The surface that the binder covers on its target, a bacterial transcriptional regulator of the ArsR family, is mostly helical. It runs from a patch near the target's N-terminus along the helical stretch leading to its C-terminus, and it mixes exposed hydrophobic side chains with charged ones. The binder is a 91-residue miniprotein that meets this surface mainly through its first and third helices.

Target sequence: MSRPAAGGDIFQAIADPTRRALLDRLRDGEQPVKQLAEPFAMSLPAISQHLQVLCEVGLVTQRREGRQRLYQLNPAPLKQVSEWVSHYEQFWQEKLAALGAYLENNRCSED

Starting binder sequence: HPPAFSEEEQRIADRALASAIAAELIQEAVAKIELYKDGKAEEISIDDVKELISKSEKQEAILRRIKDYTKAAIVKQAVRNLKILLEWLQQ

A model of the two together, with the target as the first chain:
């Protein structure tokens, strides 16, 4: 199965507030799911699903230590995400200006 | 040695997260306006547009707080476009 375009899955992965909070907790070091889940009113399977999404986009890695899995933040893709977004700034400015002009023309032409 | 994440690395990550959210909101705004331009206004949910405006206004404030003024201006333009779209959809 081919991967979707770079950045698309990552953007959706970090748009979710729960996943951002999980990334923020992982700033403190690698942790097992039970520890990560403590401040959330969510089940361990629900938190594990969020962590799996983060693993799939490369923002989180896991390793086995004994009988548990430890999750760790991988900050490298965040730099690439920031660079990717900045590369498109001029494209977005131009696109939105053109769409804005279109919308203003329809607004003015309404009877 | 220090944890995997310094305070400076956290600020860089916060900026990257804010940028990625902004990109998502901009693309959603473009997509909705393009549906309207293509004559597909009935495919556009008014509630979704209102929610997108609210999320985008909050994101603009976040971007300004972290001094990413270029992206804040882009998100602000998206909000202006969405408000005009909303006026048309509610007629």
């Amino acid at each position: 199965m081919s991967r979707p375009a770079a950045g698309g899955d990552i953007f959706q992965a970090i748009a979710d507030p729960t996943r951002r909070a999980l990334l923020d907790r992982l700033r403190d070091g690698e942790q097992p799911v039970k520890q990560l889940a403590e401040p959330f009113a969510m089940s361990l399977p629900a938190i594990s699903q969020h962590l799996q999404v983060l693993c799939e986009v490369g923002l989180v890695t896991q390793r086995r230590e004994g009988r548990q899995r430890l999750y760790q933040l991988n900050p490298a893709p965040l730099k690439q995400v920031s660079e990717w977004v900045s590369h498109y700034e001029q494209f977005w400015q131009e696109k939105l200006a053109a769409l804005g002009a279109y919308l203003e023309n329809n607004r003015c032409s309404e009877d | 040695h220090p944890p995997a994440f310094s305070e400076e690395e956290q600020r860089i990550a916060d900026r990257a997260l804010a940028s990625a959210i902004a990109a998502e909101l901009i693309q959603e705004a473009v997509a909705k306006i393009e549906l309207y331009k293509d004559g597909k206004a009935e495919e556009i949910s008014i509630d979704d547009v209102k929610e997108l405006i609210s999320k985008s206004e909050k994101q603009e404030a976040i971007l300004r707080r972290i001094k990413d003024y270029t992206k804040a201006a882009i998100v602000k333009q998206a909000v202006r476009n969405l408000k005009i779209l909303l006026e048309w959809l509610q007629q």

In the starting complex, binder helix 1 lies along target Leu78, Val85, Trp92, Leu99 and Tyr102, while helix 3 follows target Glu89, Leu96, Leu103 and Arg107. However plausible they seem, the structures and binding effects described here are computed, and none is measured. Each design is made from the baseline, meaning the best binder up to that point, and is compared with it.

Here Glu87Asp is examined, and predicted binding to the target is essentially unaffected. Glu87, in binder helix 3, forms a salt bridge with target Arg107. Aspartate has the same charge on a shorter side chain and makes no lasting contact, and binder Ile84 also loses touch with Arg107. The bridge therefore appears to contribute little. The starting binder remains the baseline.

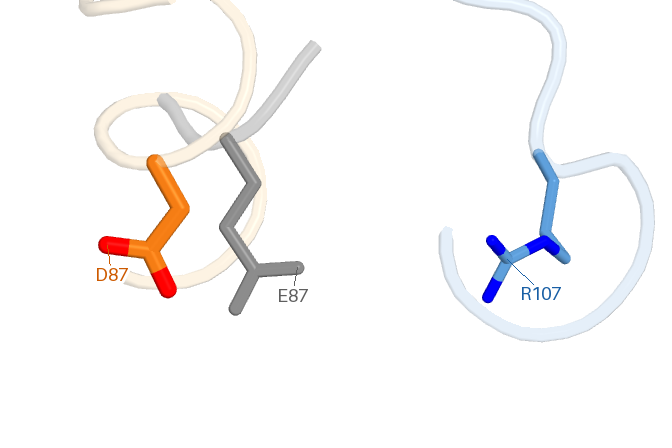
Glu87Asp beside target Arg107, with the old side chain in gray, the new one in orange and the target in blue. In every panel, a dashed line is a polar contact in that particular model; a bond that most other predictions lack is treated as absent in the text.

Computed against the baseline, Gln77Leu is flat for binding. Both side chains rest against target Leu96 from helix 3, so the more hydrophobic residue finds no new partner. Elsewhere, the backbone of binder Ala16 gains a hydrogen bond to target Ser82, and binder Arg80 gains a salt bridge with target Glu104, without evident benefit. The substitution is not kept.

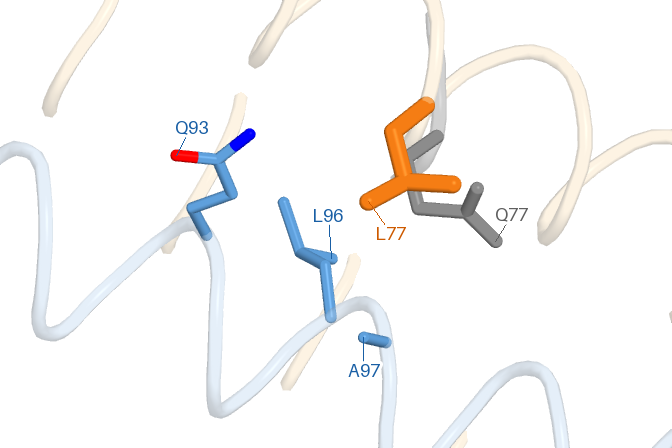
Gln77Leu with target Gln93, Leu96 and Ala97.

With Ile21Glu on the binder, modelled affinity increases relative to the baseline. The isoleucine, in helix 1, only grazes target Arg20, whereas glutamate lies against that arginine and forms a salt bridge with it. Pairing the target's positive charge is the likely source of the gain, although helix 1 also adds contacts from Ile12, Ala13 and Ala16 to target Leu78, Arg27 and Val81, respectively. This design becomes the baseline.

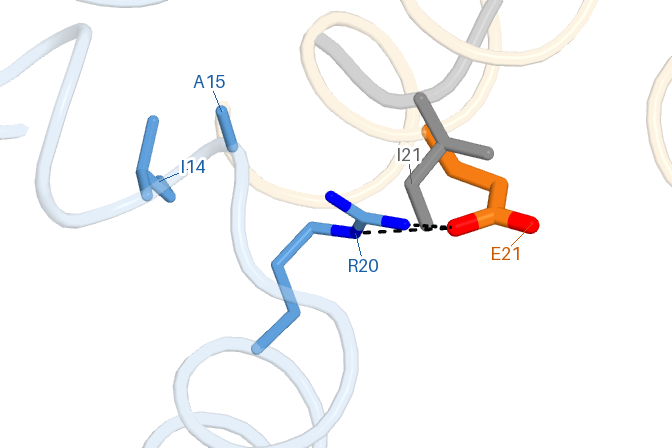
Ile21Glu with target Ile14, Ala15 and Arg20.

As a result of Leu17Phe and Ser54Glu together, predicted affinity decreases. Leu17, in helix 1, fits against target Ile14, Leu23 and Asp24. Phenylalanine keeps only Leu23 of these and reaches Arg27, while binder Gln10 and Ala13 lose their contacts with that arginine and binder Ala20 parts from target Ile14. The rigid ring may fit this site poorly. Position 54, in helix 2, stays off the target with either residue, but its effect cannot be separated, and both substitutions are dropped.

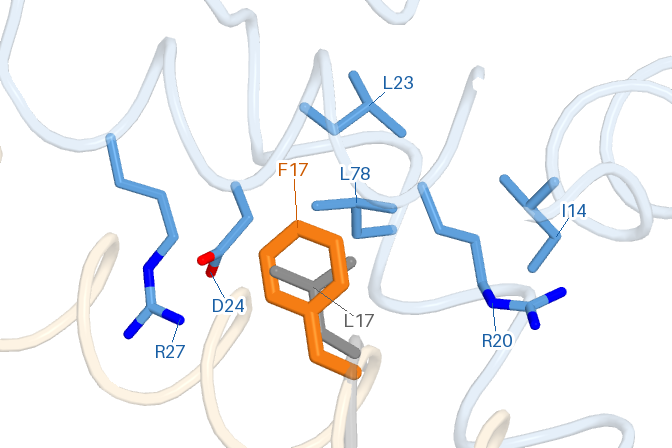
Leu17Phe among target Ile14, Arg20, Leu23, Asp24, Arg27 and Leu78.

When Glu21Gln is examined, computed binding to the target is diminished. Glutamine is close to glutamate in size and still lies against target Arg20, but it offers a neutral hydrogen bond in place of the salt bridge. The comparison suggests that the charge itself matters, although the contacts of binder Gln10 with target Arg27 and binder Trp88 with target Glu110 also disappear. Glu21 is retained.

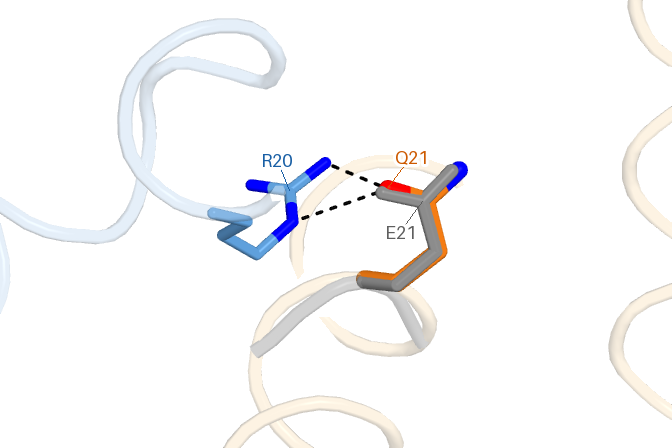
Glu21Gln beside target Arg20.

The computed outcome for Trp88Leu is level with the baseline. At the end of helix 3, the tryptophan touches target Asn106, Arg107 and Glu110, and leucine keeps the first two. A large aromatic ring thus seems dispensable at this edge of the interface. The baseline is unchanged.

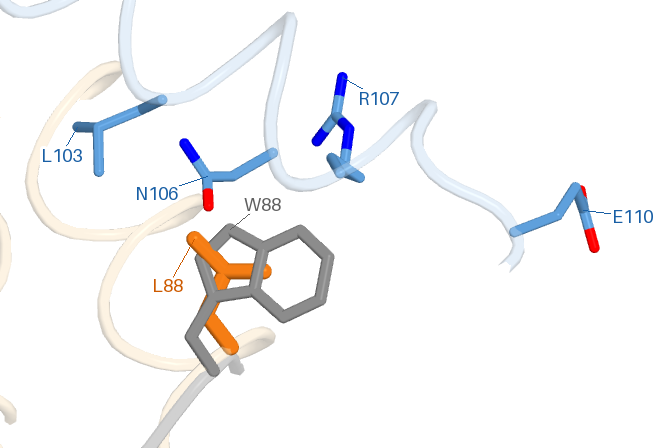
Trp88Leu with target Leu103, Asn106, Arg107 and Glu110.

The Ala16Gly design has increased predicted affinity relative to the baseline. Alanine, in helix 1, sits against target Leu78 and Val81, while glycine only skims these residues and Ser82. Binder Leu17 now reaches target Leu78 and binder Glu24 meets target Arg20, as some contacts with target Asp24 and Arg27 lapse. Glycine usually destabilizes a helix, and the local contacts do not explain the gain, but removing the methyl group may let the helix settle differently on the target. Gly16 is carried forward with Glu21.

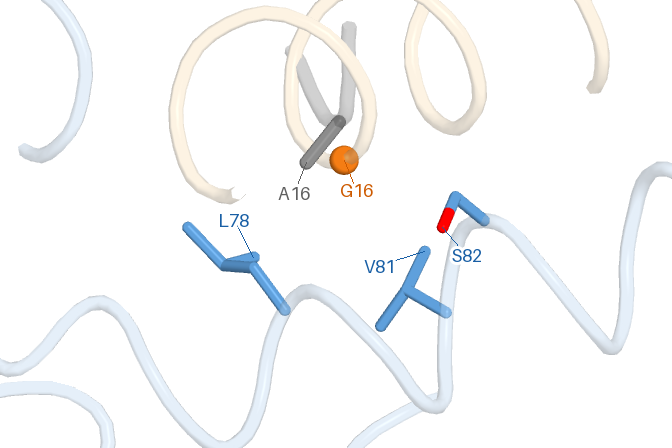
Ala16Gly opposite target Leu78, Val81 and Ser82.

Following Phe5Glu and Thr70Asn, expected affinity holds. Phe5, in the binder's N-terminal loop, lies against target Arg27, Leu73 and Pro75, whereas glutamate makes no persistent contact. In helix 3, Asn70 only brushes target Glu89, against which the threonine rests. The contacts do not explain why these losses are tolerated. Neither substitution is adopted.

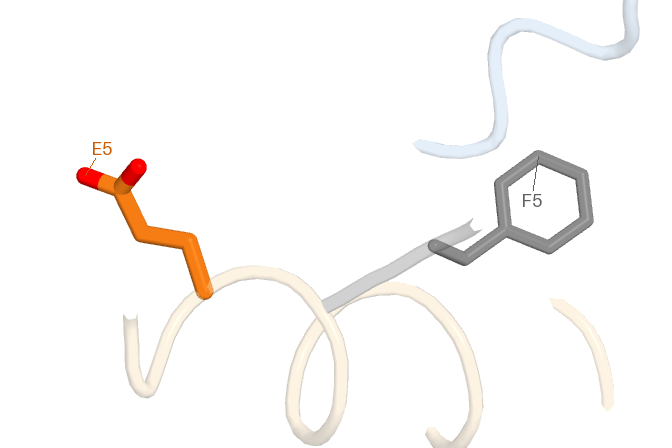
Phe5Glu, with the old binder laid onto the new pose and no target residue near enough to be drawn.

Here Ala13Val and Trp88Leu are examined together, and predicted binding is enhanced. Ala13, in helix 1, scarcely reaches target Leu73, Pro75 and Leu78, but valine engages all of them as well as Arg27. Leu88 touches target Asn106 and Arg107, where the baseline tryptophan touches only Arg107. Because Trp88Leu alone is neutral on an earlier baseline, better filling of the hydrophobic patch by valine is the likelier cause, though Ala13Val is not tested by itself. Both substitutions enter the baseline.

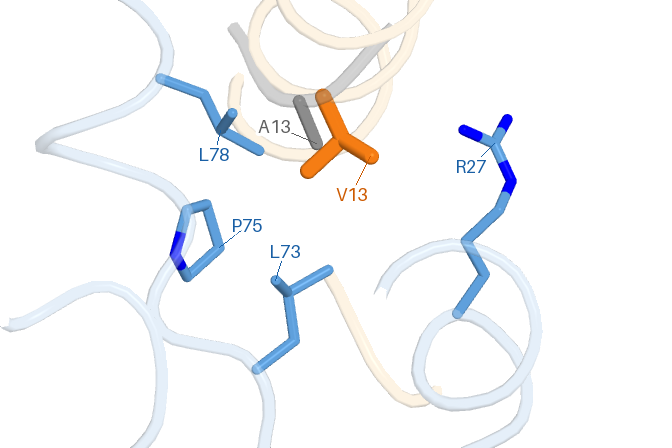
Ala13Val with target Arg27, Leu73, Pro75 and Leu78.

Computed against this baseline, the pair Ala4Val and Phe5Leu is neutral for binding. In the N-terminal loop, Ala4 lightly touches target Arg27, Asp28 and Gly29, while valine has no stable partner. Leu5 keeps target Arg27 and Pro75 but gives up Leu73. New contacts from binder Pro2 to target Glu30 and from binder Gln10 to target Arg27 may offset these losses. The pair is not carried forward.

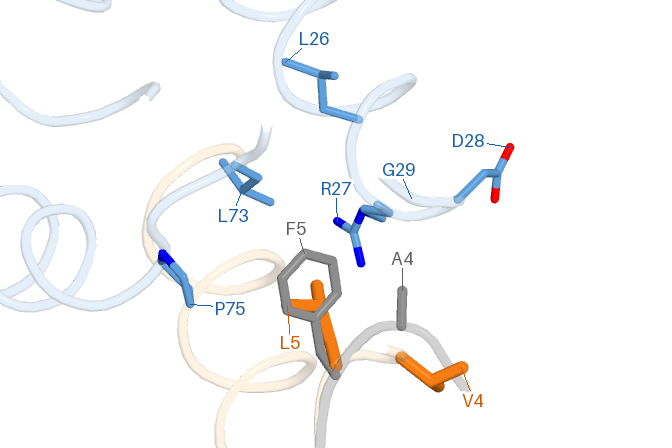
Ala4Val and Phe5Leu near target Leu26 to Gly29, Leu73 and Pro75.

With Ala23Met on the binder, modelled affinity roughly matches the baseline. The alanine, in helix 1, already meets target Val85 and Trp92, and methionine extends to Trp84 and Tyr88 as well. The wider contact brings no clear advantage, perhaps because ordering a flexible side chain costs about as much as its burial returns. Ala23 stays.

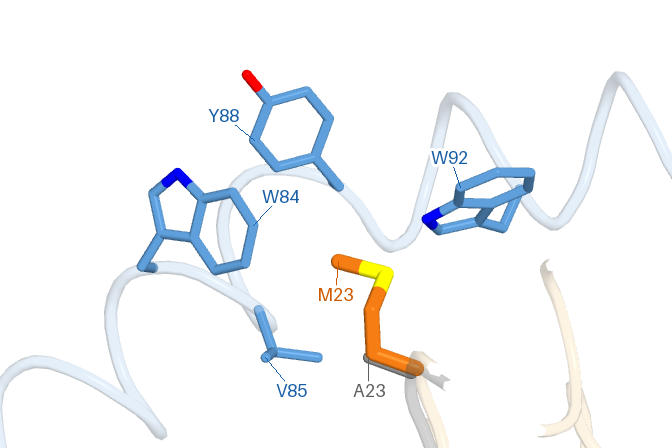
Ala23Met among target Trp84, Val85, Tyr88 and Trp92.

As a result of Phe5Ala, predicted affinity falls. Alanine loses the ring's contacts with target Leu73 and Pro75 and hardly reaches Arg27, and binder Leu17 separates from target Leu78. Lost hydrophobic contact cannot be the whole explanation, since glutamate at this position, alongside Thr70Asn on an earlier baseline, leaves the same patch without penalty. The baseline keeps Phe5.

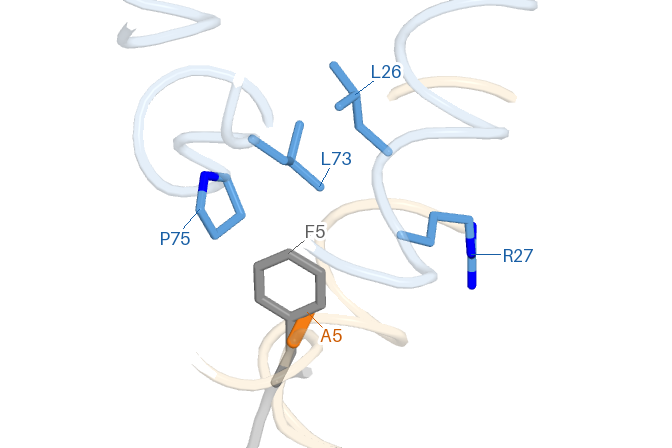
Phe5Ala with target Leu26, Arg27, Leu73 and Pro75.

Arg15Glu is examined next, and computed binding is little changed. Either residue at this helix 1 position makes only glancing contact with target Ser82. Reversing the charge probably matters little because neither side chain pairs with a charge on the target. Arg15 remains.

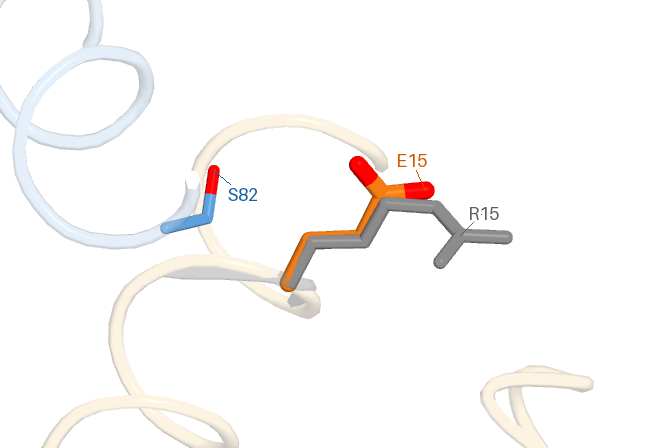
Arg15Glu beside target Ser82.

For Ile84Arg with Gln91Ala, the computed outcome is flat against the baseline. Ile84, in helix 3, contacts target Leu103, Glu104 and Arg107. Arginine keeps the first two and donates a hydrogen bond to the Leu103 backbone, but the salt bridge between binder Glu87 and target Arg107 is lost, so the changes may roughly cancel. Position 91, at the binder's C-terminus, has no settled contact in either form. Neither substitution is kept.

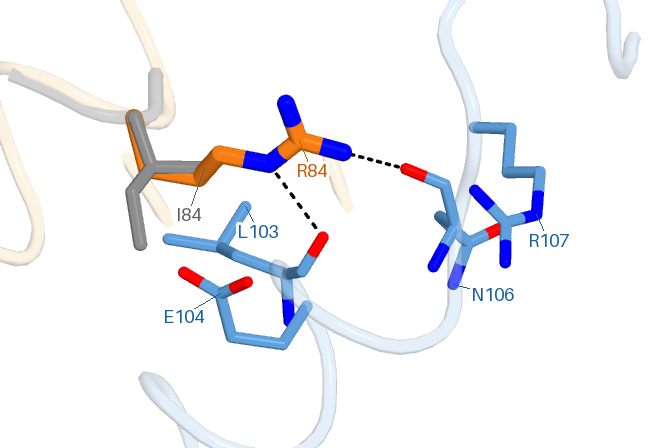
Ile84Arg with target Leu103, Glu104, Asn106 and Arg107.

The design carrying Phe5Leu alone has about the same predicted affinity as the baseline. Leucine stays on target Pro75 but loses Arg27 and Leu73. As in the design that includes Ala4Val, binder Pro2 gains target Glu30 and binder Gln10 hydrogen-bonds to target Arg27, suggesting that this end of the binder can adjust to the smaller residue. The baseline stands.

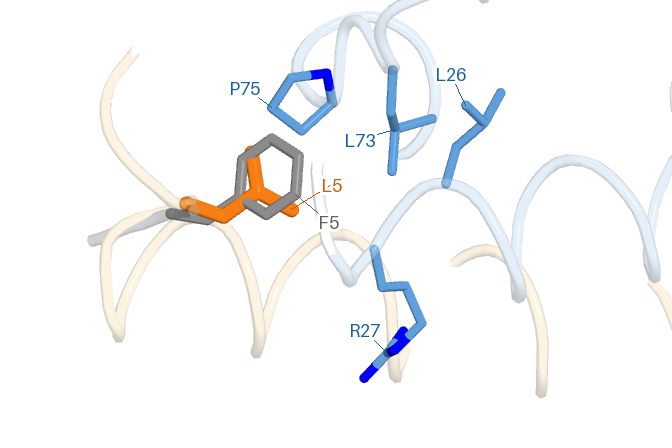
Phe5Leu with target Leu26, Arg27, Leu73 and Pro75.

As a result of Ser19Tyr and Ala20Ile, modelled affinity decreases. In helix 1, Tyr19 meets the same target residues as serine, Ser82 and Val85, while Ile20 adds target Arg20 and Val81 to the alanine's contact with Ile14. Other contacts shift: binder Glu24 gains a salt bridge with target Arg20, but binder Phe5 loses target Arg27 and binder Leu17 loses target Leu78. The added bulk may disturb the seating of the helix, though neither substitution can be blamed individually. Both are discarded.

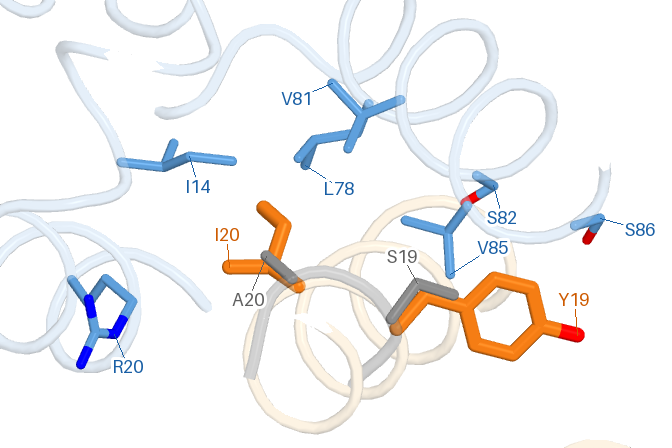
Ser19Tyr and Ala20Ile with target Ile14, Arg20, Val81, Ser82 and Val85.

The best design of the series combines Ala13Val, Ala16Gly, Ile21Glu and Trp88Leu. It ranks far above the starting binder in predicted binding, and its interface is modelled with confidence.

Final binder sequence: HPPAFSEEEQRIVDRGLASAEAAELIQEAVAKIELYKDGKAEEISIDDVKELISKSEKQEAILRRIKDYTKAAIVKQAVRNLKILLELLQQ

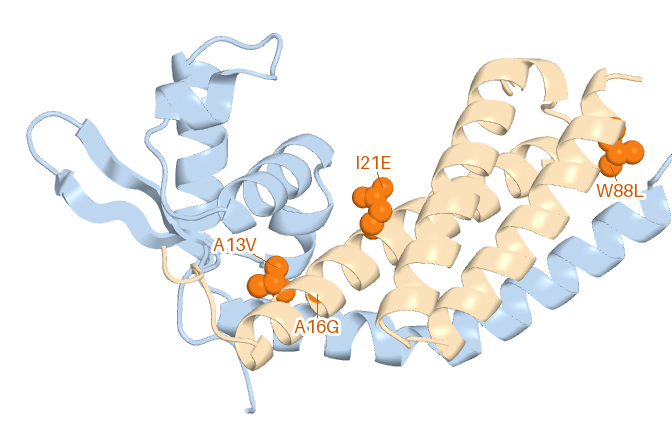
The whole final complex, with the target in pale blue, the binder in pale orange and the side chains that differ from the start as orange spheres.

Against this target, the predictions favor two binder helices laid along an extended hydrophobic surface. Binder Ala23, Ile26, Val30, Ile33, Tyr36 and Ala78 cover the stretch from target Val85 to Leu103, flanked by salt bridges from binder Glu34 to target Lys95 and from binder Lys71 to target Glu89. Most of these positions are not varied, so their importance is inferred from the structure. The clearest preferences lie in helix 1: a negative charge at position 21 opposite target Arg20, glycine over alanine at 16, and probably a compact hydrophobic side chain such as valine at 13, against target Leu73, Pro75 and Leu78.

The predictions disfavor a neutral residue at binder position 21 and alanine at 5, where phenylalanine or leucine serves. They also caution against added bulk at 17, 19 and 20, although that evidence comes from paired substitutions. The changes tried at binder positions 15, 23, 77, 84 and 87 are tolerated without improving predicted binding, even where they add contacts. On this surface, matching charge and side-chain size along helix 1 appears to matter more than enlarging the interface.